Editing a nanobody against a TerB family tellurite resistance protein

The target is a bacterial TerB family tellurite resistance protein, or possibly one domain of it: MPPLSELGKFKRLAELFVLAMKVNLTITHEQHQMAIYCLTEYGLSEHQAESFLNSGFEKLERGLIRNPELVMQAVADAFRPRDHGYILSQIQAILETQPITEEVQKFFDRCCEYLYHEM

The starting nanobody, numbered sequentially along its chain, is: QVQLQESGGGLVQAGGSLRLSCTYSGQTFFIIALGWFRQAPGKERETVATIKWFNGSPQYADAVKGRFTISRDNAKDTVYLEMNSLKPEDTAVYYCASARYLEDGELYYNWGQGTQVTVSS

In silico complex, binder last:
Amino acid sequence: MPPLSELGKFKRLAELFVLAMKVNLTITHEQHQMAIYCLTEYGLSEHQAESFLNSGFEKLERGLIRNPELVMQAVADAFRPRDHGYILSQIQAILETQPITEEVQKFFDRCCEYLYHEM
Amino acid sequence: QVQLQESGGGLVQAGGSLRLSCTYSGQTFFIIALGWFRQAPGKERETVATIKWFNGSPQYADAVKGRFTISRDNAKDTVYLEMNSLKPEDTAVYYCASARYLEDGELYYNWGQGTQVTVSS
């Protein structure tokens, strides 16, 4: 279980995963299960992961995520640069559970602007 | 899997110019960067120049700054390396490569077969 002081960054990460799932405007069971799995890699329970994803979906449905790049920046700020490559690989895994469209590639490219670092 | 094919190598006199081409085909999804690398006899392979897939931003090794230019032409699925003011120490096999993430967050490089550049003094 991650400490309570770190739960805020996982809520932001869940928001980014919600944006990744909604790129093609449809959500499948496979996408949802992949996003849950990715969050549990940080020690969250499946229940916590689902709760964070549901909160992110509600924000998106209510129009509270007006600029997706602010979510990308928030994740970049909240996680160490060493973690950014892994986060990009998780975003890629979520995106791969849906048809790979030009919109999917554009979303991934935008994430890279905030999270890709030359090593 | 992306396929990479280099061309444009050859023999050139010091001070001369050469343009390398790298045509990419196949699956290009989730490529993060393309680049040129080189390996001289008895030396380690080194980065020459890279270009980020997502925004076209180039990066250069210090040894080639101001002399080499990397660019990408999306219409032709090709990355170029313009090499000017060539020196004998630029002699090497030049490789095109693409980078993408593996599941563990590590970068994986897919390499072309290379093209020889020889700069005579």

Every structure and binding effect described here is computed, not measured.

1. F30W + F54L is predicted to destabilize the complex severely. The binder's Phe30, in CDR1, nestles among target Gln92, Leu95, Glu96, Ile100, Val104 and Phe108, with a backbone hydrogen bond to Gln105. Its Phe54, in CDR2, covers target Asp109, Cys112, Glu113 and Tyr116. The variant docks differently, with Trp30 over by target Tyr37 and Ser89, and Leu54 near Phe30's old site. Either edit could be responsible, and the starting design remains the running best.

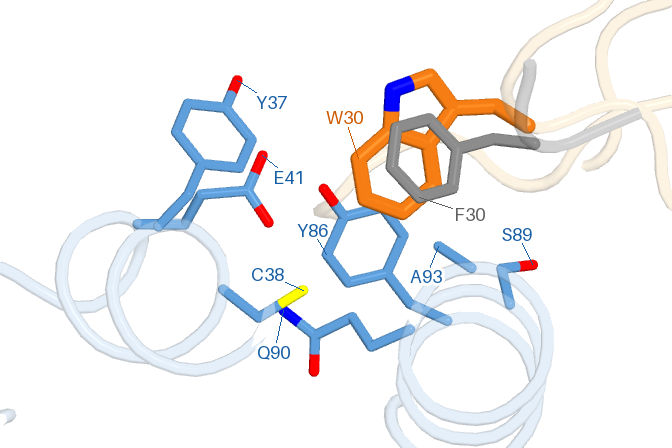
F30W near target Tyr37, Ser89 and Ala93, with the old binder laid onto the new pose (old side chain gray, new orange, target residues blue). Dashes in these pictures mark polar contacts in a single prediction; the text goes by what most predictions agree on, which may be fewer bonds.

2. Y101L ranks higher and becomes the running best. In CDR3, Tyr101 touches target Gly85, Leu88, Ser89 and Tyr116, whereas the leucine keeps only Leu88. The lost contacts do not explain a gain, but a compact aliphatic side chain may fit against this helix more comfortably than a ring.

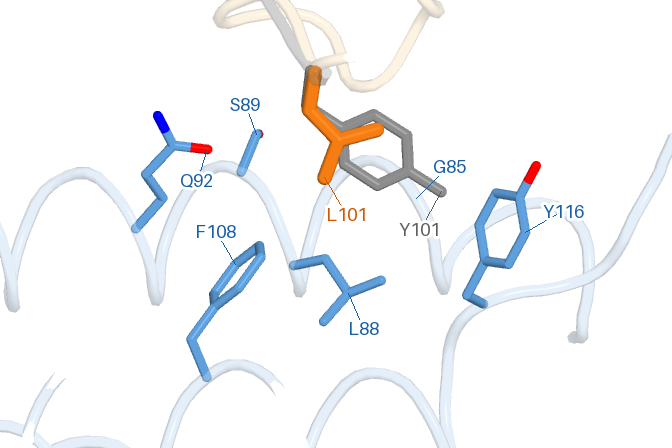
Y101L beside target Gly85, Leu88, Ser89 and Tyr116.

3. F29L + L101M is predicted to be very harmful and is dropped. In CDR1, Leu29 keeps the phenylalanine's contact with target Ile100 and adds Gln105. Met101 reaches beyond target Leu88 to Gly85 and Ser89, and the binder's Arg100 gains a salt bridge to target Glu96. These added contacts leave the decline unexplained.

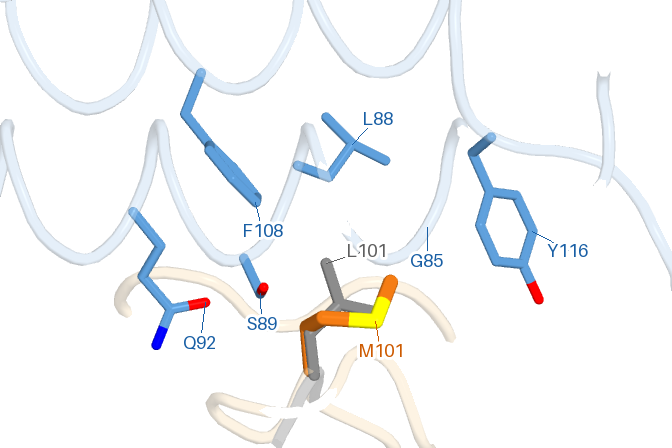
L101M with target Gly85, Leu88 and Ser89.

4. P58A + L102A is predicted to be beneficial, and both edits join the running best. Position 58 in CDR2 has no lasting target contact with either side chain, and position 102 in CDR3 only grazes target Ser89 before and after. Any benefit is probably indirect, perhaps through loop shape, and cannot be assigned to one edit.

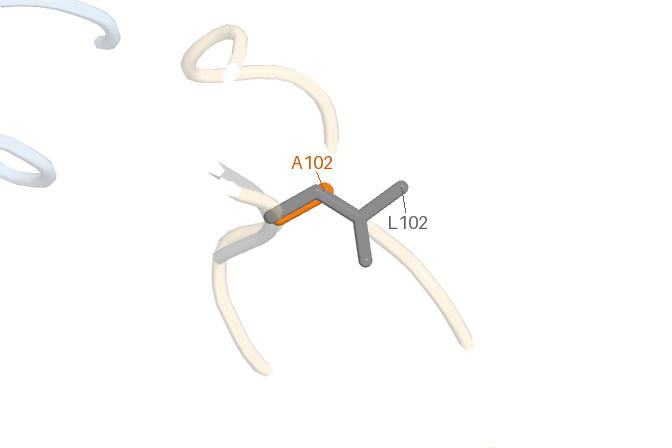
L102A, with no target residue near enough to be drawn.

5. With L101M + Y109K, the design ranks far lower, so neither edit stays. Met101 adds target Gly85, Ser89 and Tyr116 to the Leu88 contact and makes a backbone hydrogen bond to Gln92. Binder position 109 stays off the target. Elsewhere in CDR3, Arg100 pairs with target Glu96, Glu106 hydrogen-bonds to target Tyr116, and Glu103 trades its backbone bond to target Ser89 for contact with Tyr86. The loop seems to settle differently. Methionine is shared with step 3, which makes it suspect without isolating it.

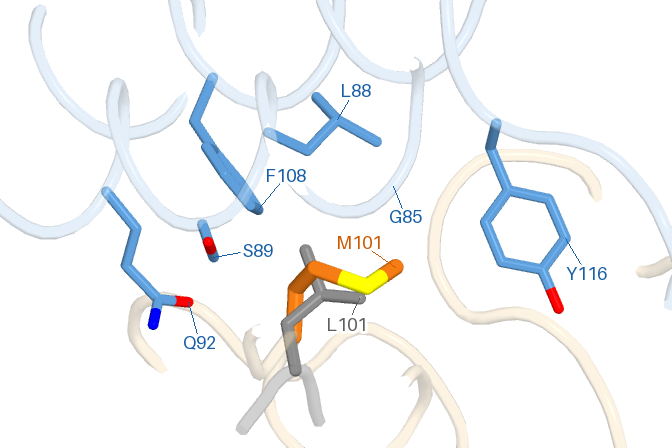
L101M among target Leu88, Ser89, Gln92 and Tyr116.

6. F29E + F54D + N55R is predicted to be strongly deleterious and is discarded. Glu29 keeps target Ile100 but loses Gln105, which Phe29 touches in the running best. Arg55 turns the asparagine's faint contact with target Glu113 into a salt bridge. Asp54, however, gives up target Cys112, Glu113 and Tyr116 and sits close to the like charge of Asp109. Lost aromatic packing and repulsion plausibly outweigh the new ion pair.

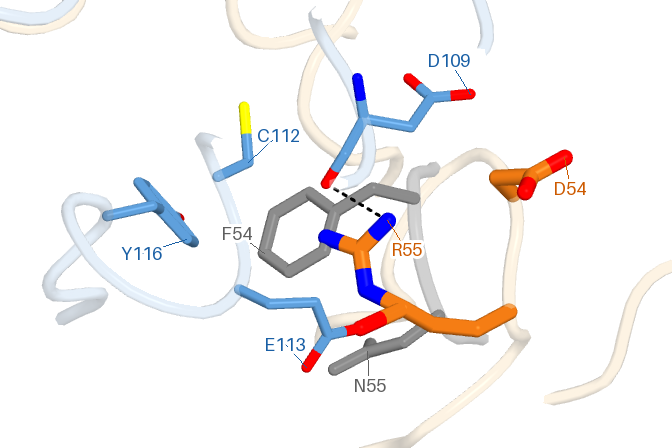
F54D + N55R facing target Asp109, Cys112, Glu113 and Tyr116.

7. L107S alone ranks much lower, so the leucine stays. This CDR3 residue lies against target Tyr116 and Met119, and serine holds neither. The binder's Glu103 also loses its backbone bond to target Ser89, while Leu101 gains contact with that serine and Gln59 hydrogen-bonds to target Glu118. The leucine's hydrophobic bulk probably covers the target here, supports the loop, or both.

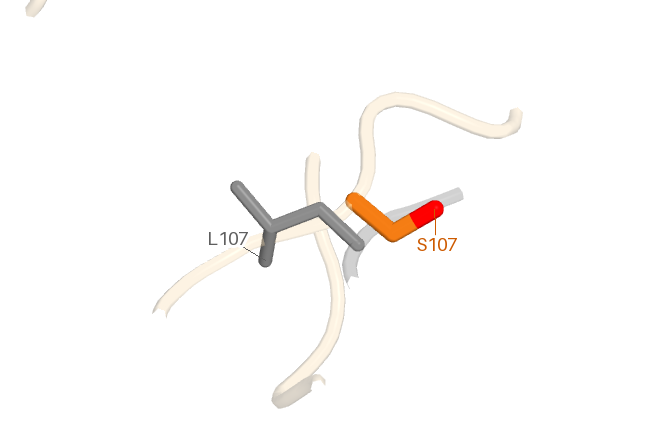
L107S, with the old binder laid onto the new pose and no target residue close enough to draw.

8. A58T + A102L + E103R is predicted to be neutral, leaving the running best unchanged. Thr58 stays clear of the target, and Leu102 brushes target Ser89 as alanine does. Arg103 preserves the backbone bond to that serine, adds a salt bridge to target Glu41 and touches Ala93. The new ion pair brings no net gain, although the other edits could mask one.

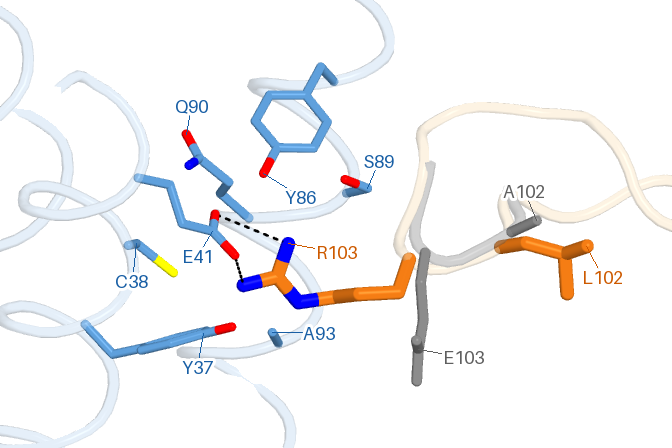
E103R + A102L near target Glu41, Ser89 and Ala93.

9. I32W is predicted to destabilize the complex greatly and is rejected. Ile32, in CDR1, rests against the rings of target Phe108 and Tyr116. Tryptophan keeps Tyr116 and reaches Leu88, Cys112 and Met119, but loses Phe108. The indole is probably too bulky for the space that isoleucine fills.

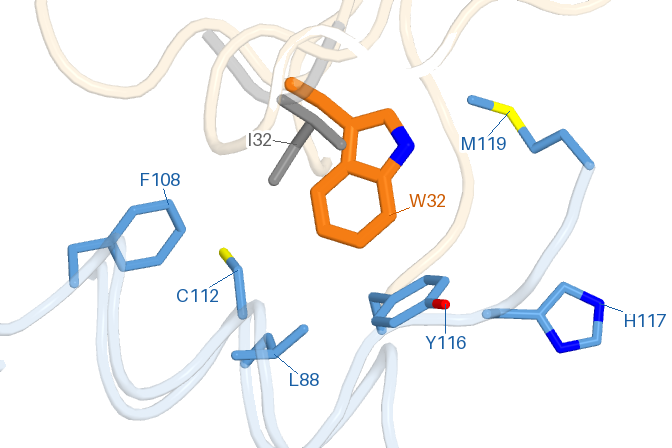
I32W amid target Leu88, Phe108, Cys112, Tyr116 and Met119.

10. F54L + N55F + L101Q ranks far below the running best and is set aside. The variant cannot be placed reliably on the target, so its contacts are unknown. It removes Phe54's ring from the helix around target Cys112, puts another ring at position 55, previously beside target Glu113, and makes the partner of target Leu88 polar. Any of these could contribute.

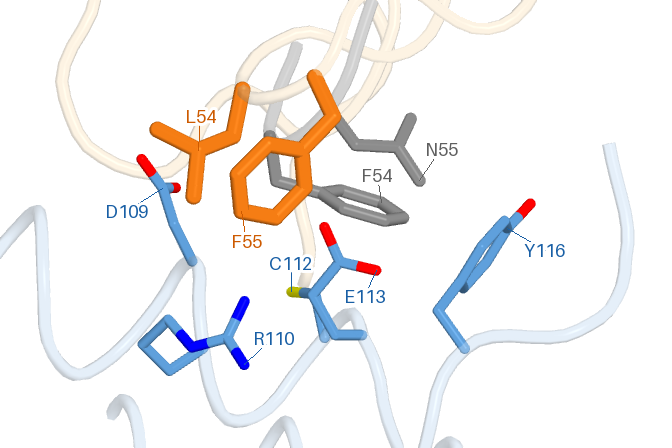
F54L + N55F near target Asp109, Cys112 and Glu113, with the variant laid onto the earlier design's pose.

11. F29S + A33I + E103S is predicted to be helpful, and all three edits are carried forward. Ser29 only skims target Ile100 and Gln105, where phenylalanine makes fuller contact. Ile33 just reaches target Tyr116, unlike alanine, and Ser103 retains the backbone bond to target Ser89. The binder's Ile32 gains target Cys112, Leu101 gains target Ser89, and Arg100 forms a salt bridge with target Glu96. The neighboring residues may be seating better, but no single edit can take the credit.

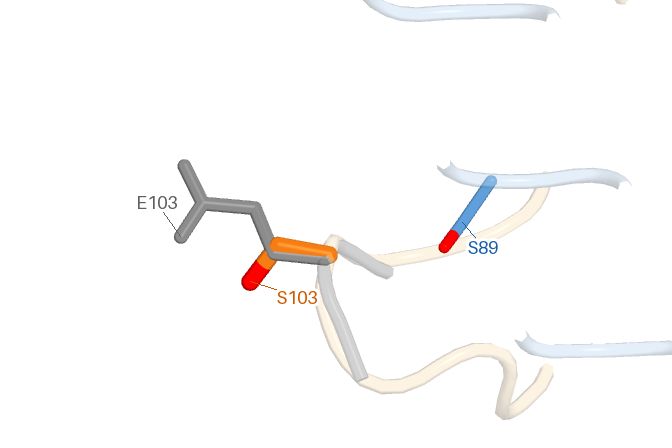
E103S next to target Ser89.

12. I32V + K52L ranks level with the running best and is not adopted. Val32 holds target Phe108 and Tyr116 but lets go of Cys112. In CDR2, Leu52 keeps the lysine's contact with target Tyr116 while losing Glu118 and the salt bridge to it. The binder's Leu101 also slips off target Ser89. A small branched side chain at 32 appears sufficient, provided it still meets both rings.

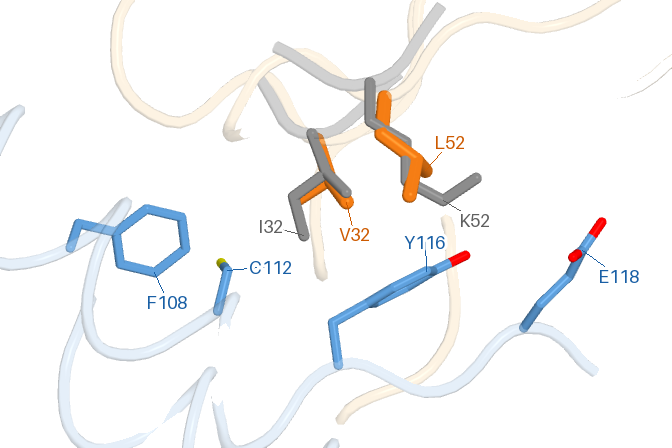
I32V + K52L with target Phe108, Cys112, Tyr116 and Glu118.

13. On its own, K52L is predicted to be harmless but no help, so lysine remains. Leucine touches target Tyr116 and Glu118 as lysine does, without the salt bridge. This suggests that the charge is dispensable and that nonpolar packing can serve here.

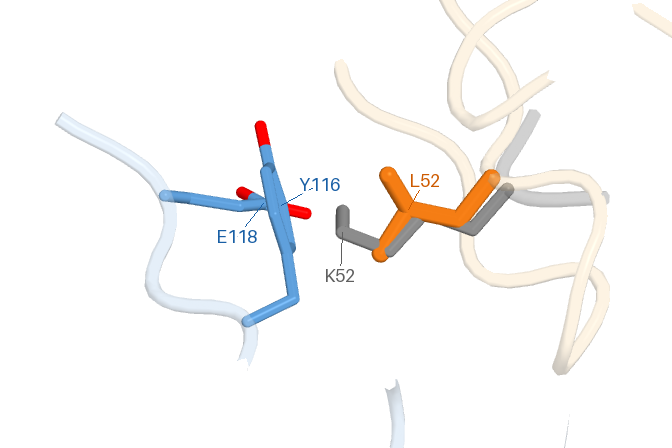
K52L beside target Tyr116 and Glu118.

14. F30Y is predicted to be deleterious, and phenylalanine is retained. Tyrosine meets the same target residues and keeps the backbone bond to Gln105, so the contacts alone show no cause. Its hydroxyl may be crowded or poorly solvated among target Leu95, Ile100, Val104 and Phe108.

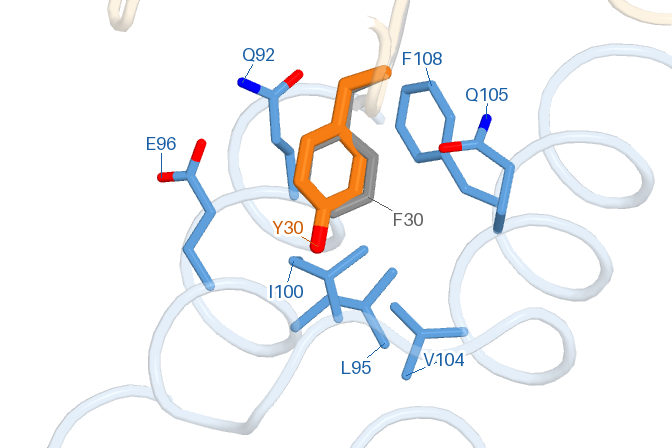
F30Y surrounded by target Gln92, Leu95, Ile100, Val104 and Phe108.

15. S103P leaves the ranking essentially unchanged and is not kept. Proline preserves the backbone bond to target Ser89, although the binder's Leu101 loses the one it now makes to target Gln92. Since proline has no amide hydrogen, position 103 presumably bonds through its carbonyl, which would explain why such different side chains maintain the link.

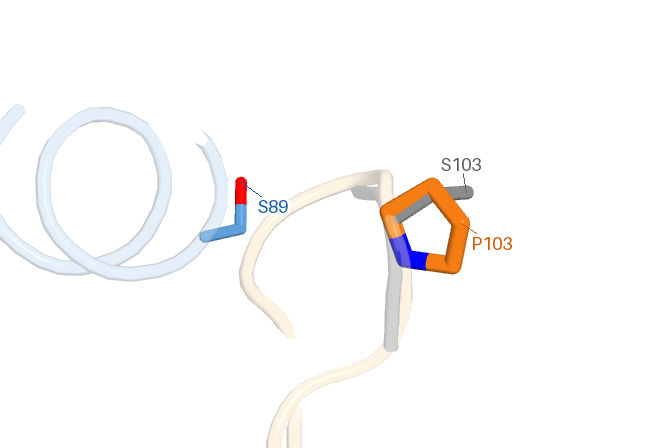
S103P alongside target Ser89.

16. L101G ranks lower, so Leu101 stays. Glycine abandons target Leu88 and Ser89, and the backbone bond to Gln92 fades to a slight touch. The binder's Ile32 loses target Cys112 and Ser103 loses its bond to target Ser89, though Ile33 leans further onto target Tyr116. Together with step 2, this suggests that position 101 prefers intermediate size, enough to pack and steady the loop.

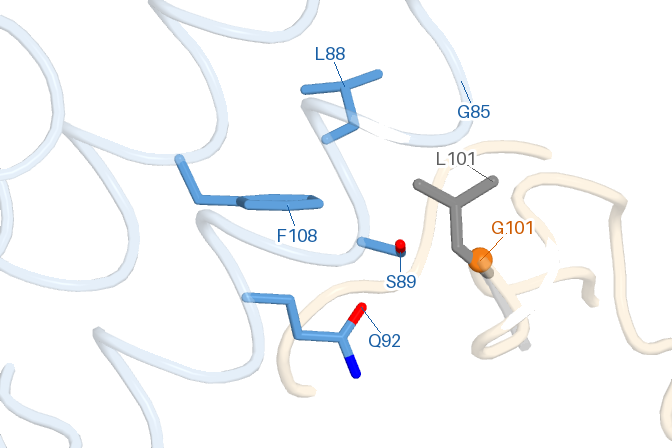
L101G opposite target Leu88, Ser89 and Gln92.

17. The predicted effect of Q59R is neutral, and the running best stands. Gln59, in CDR2, hydrogen-bonds to target Glu118, and arginine converts this into a salt bridge. As at position 52, charge pairing with this loop glutamate seems to add little, perhaps because water competes for it.

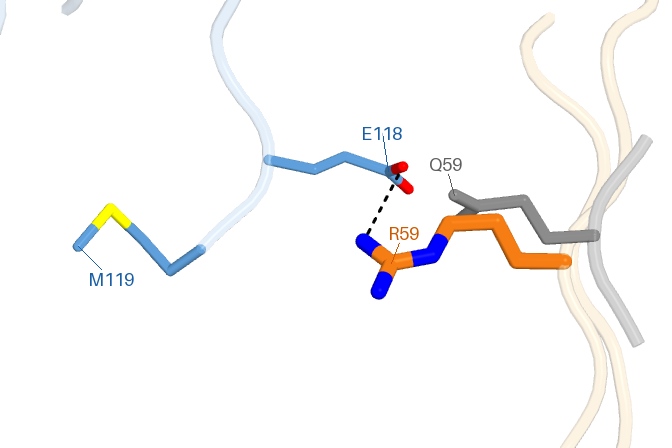
Q59R near target Glu118 and Met119.

18. A102S + G105N is predicted to be harmful and is left out. Ser102, like alanine, hardly meets target Ser89. The binder's Gly105 lies lightly against target Gly85, Tyr86 and Ser89, whereas asparagine presses on the first two and hydrogen-bonds to Tyr86's backbone. Binder Ile33 settles onto target Tyr116, but Leu101 and Ser103 lose their backbone bonds to target Gln92 and Ser89, and Leu101 its Ser89 contact. The new side chain at 105 may push CDR3 out of position, though it is not tested alone.

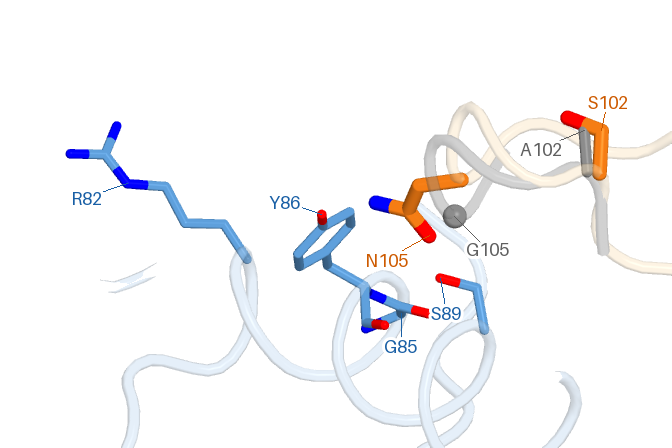
G105N + A102S by target Gly85, Tyr86 and Ser89.

19. F54V + R100H + L107W is predicted to destabilize the complex sharply and is dropped. Val54 keeps target Asp109 and Glu113 but misses Cys112 and Tyr116, and His100 loses the salt bridge to target Glu96. Trp107 lies against target Tyr116, which Leu107 by now only grazes, and binder Tyr109 reaches target Met119. The binder's Lys52 loses target Tyr116 and Glu118. Weakened CDR2 packing is a plausible cause, but the edits cannot be separated.

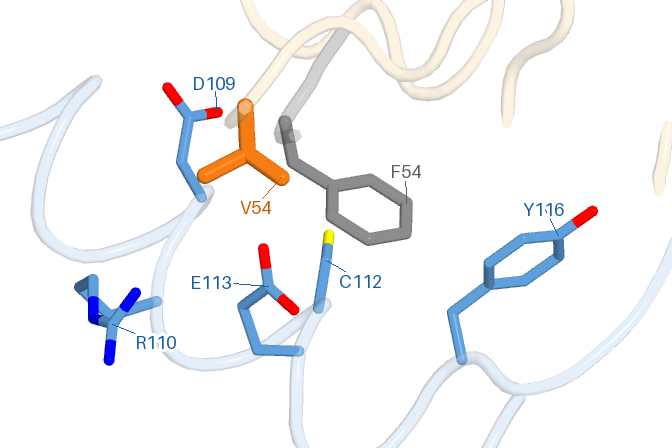
F54V facing target Asp109, Cys112, Glu113 and Tyr116.

The overall best is the design from step 11, carrying F29S + A33I + P58A + Y101L + L102A + E103S. It ranks far higher than the start and has a confidently predicted interface: QVQLQESGGGLVQAGGSLRLSCTYSGQTSFIIILGWFRQAPGKERETVATIKWFNGSAQYADAVKGRFTISRDNAKDTVYLEMNSLKPEDTAVYYCASARLASDGELYYNWGQGTQVTVSS

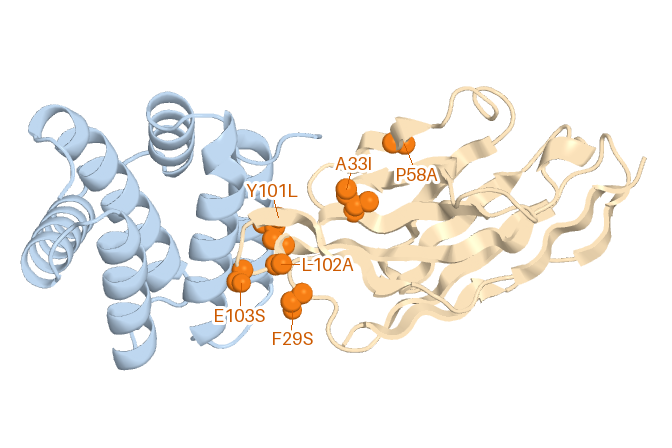
The final complex, with the target pale blue, the binder pale orange and side chains that differ from the start as orange spheres.

Against this target, the predictions favor well-fitted hydrophobic side chains on a largely helical surface. Binder position 30 prefers phenylalanine to tyrosine in the site around target Leu95, Ile100, Val104 and Phe108. Position 32 suits isoleucine or valine against target Phe108 and Tyr116. Phe54 is worth keeping over target Cys112 and Tyr116, since every variant replacing it ranks far lower, although always with other edits. In CDR3, leucine is favored at 101, against target Leu88, and over serine at 107, along with a loop shape that preserves backbone bonds to target Ser89 and Gln92.

Polar side chains allow more freedom. Target Glu118 accepts lysine or leucine at binder position 52 and glutamine or arginine at 59. Binder position 103 tolerates varied residues, while the value of Arg100's salt bridge to target Glu96 is never isolated.

The predictions argue against tryptophan at 32 and against stripping the leucines at 101 or 107 to very small residues. More tentatively, they disfavor methionine at 101, asparagine at binder position 105 and an acid beside target Asp109. Extra contacts or salt bridges alone are a poor guide to which design ranks higher.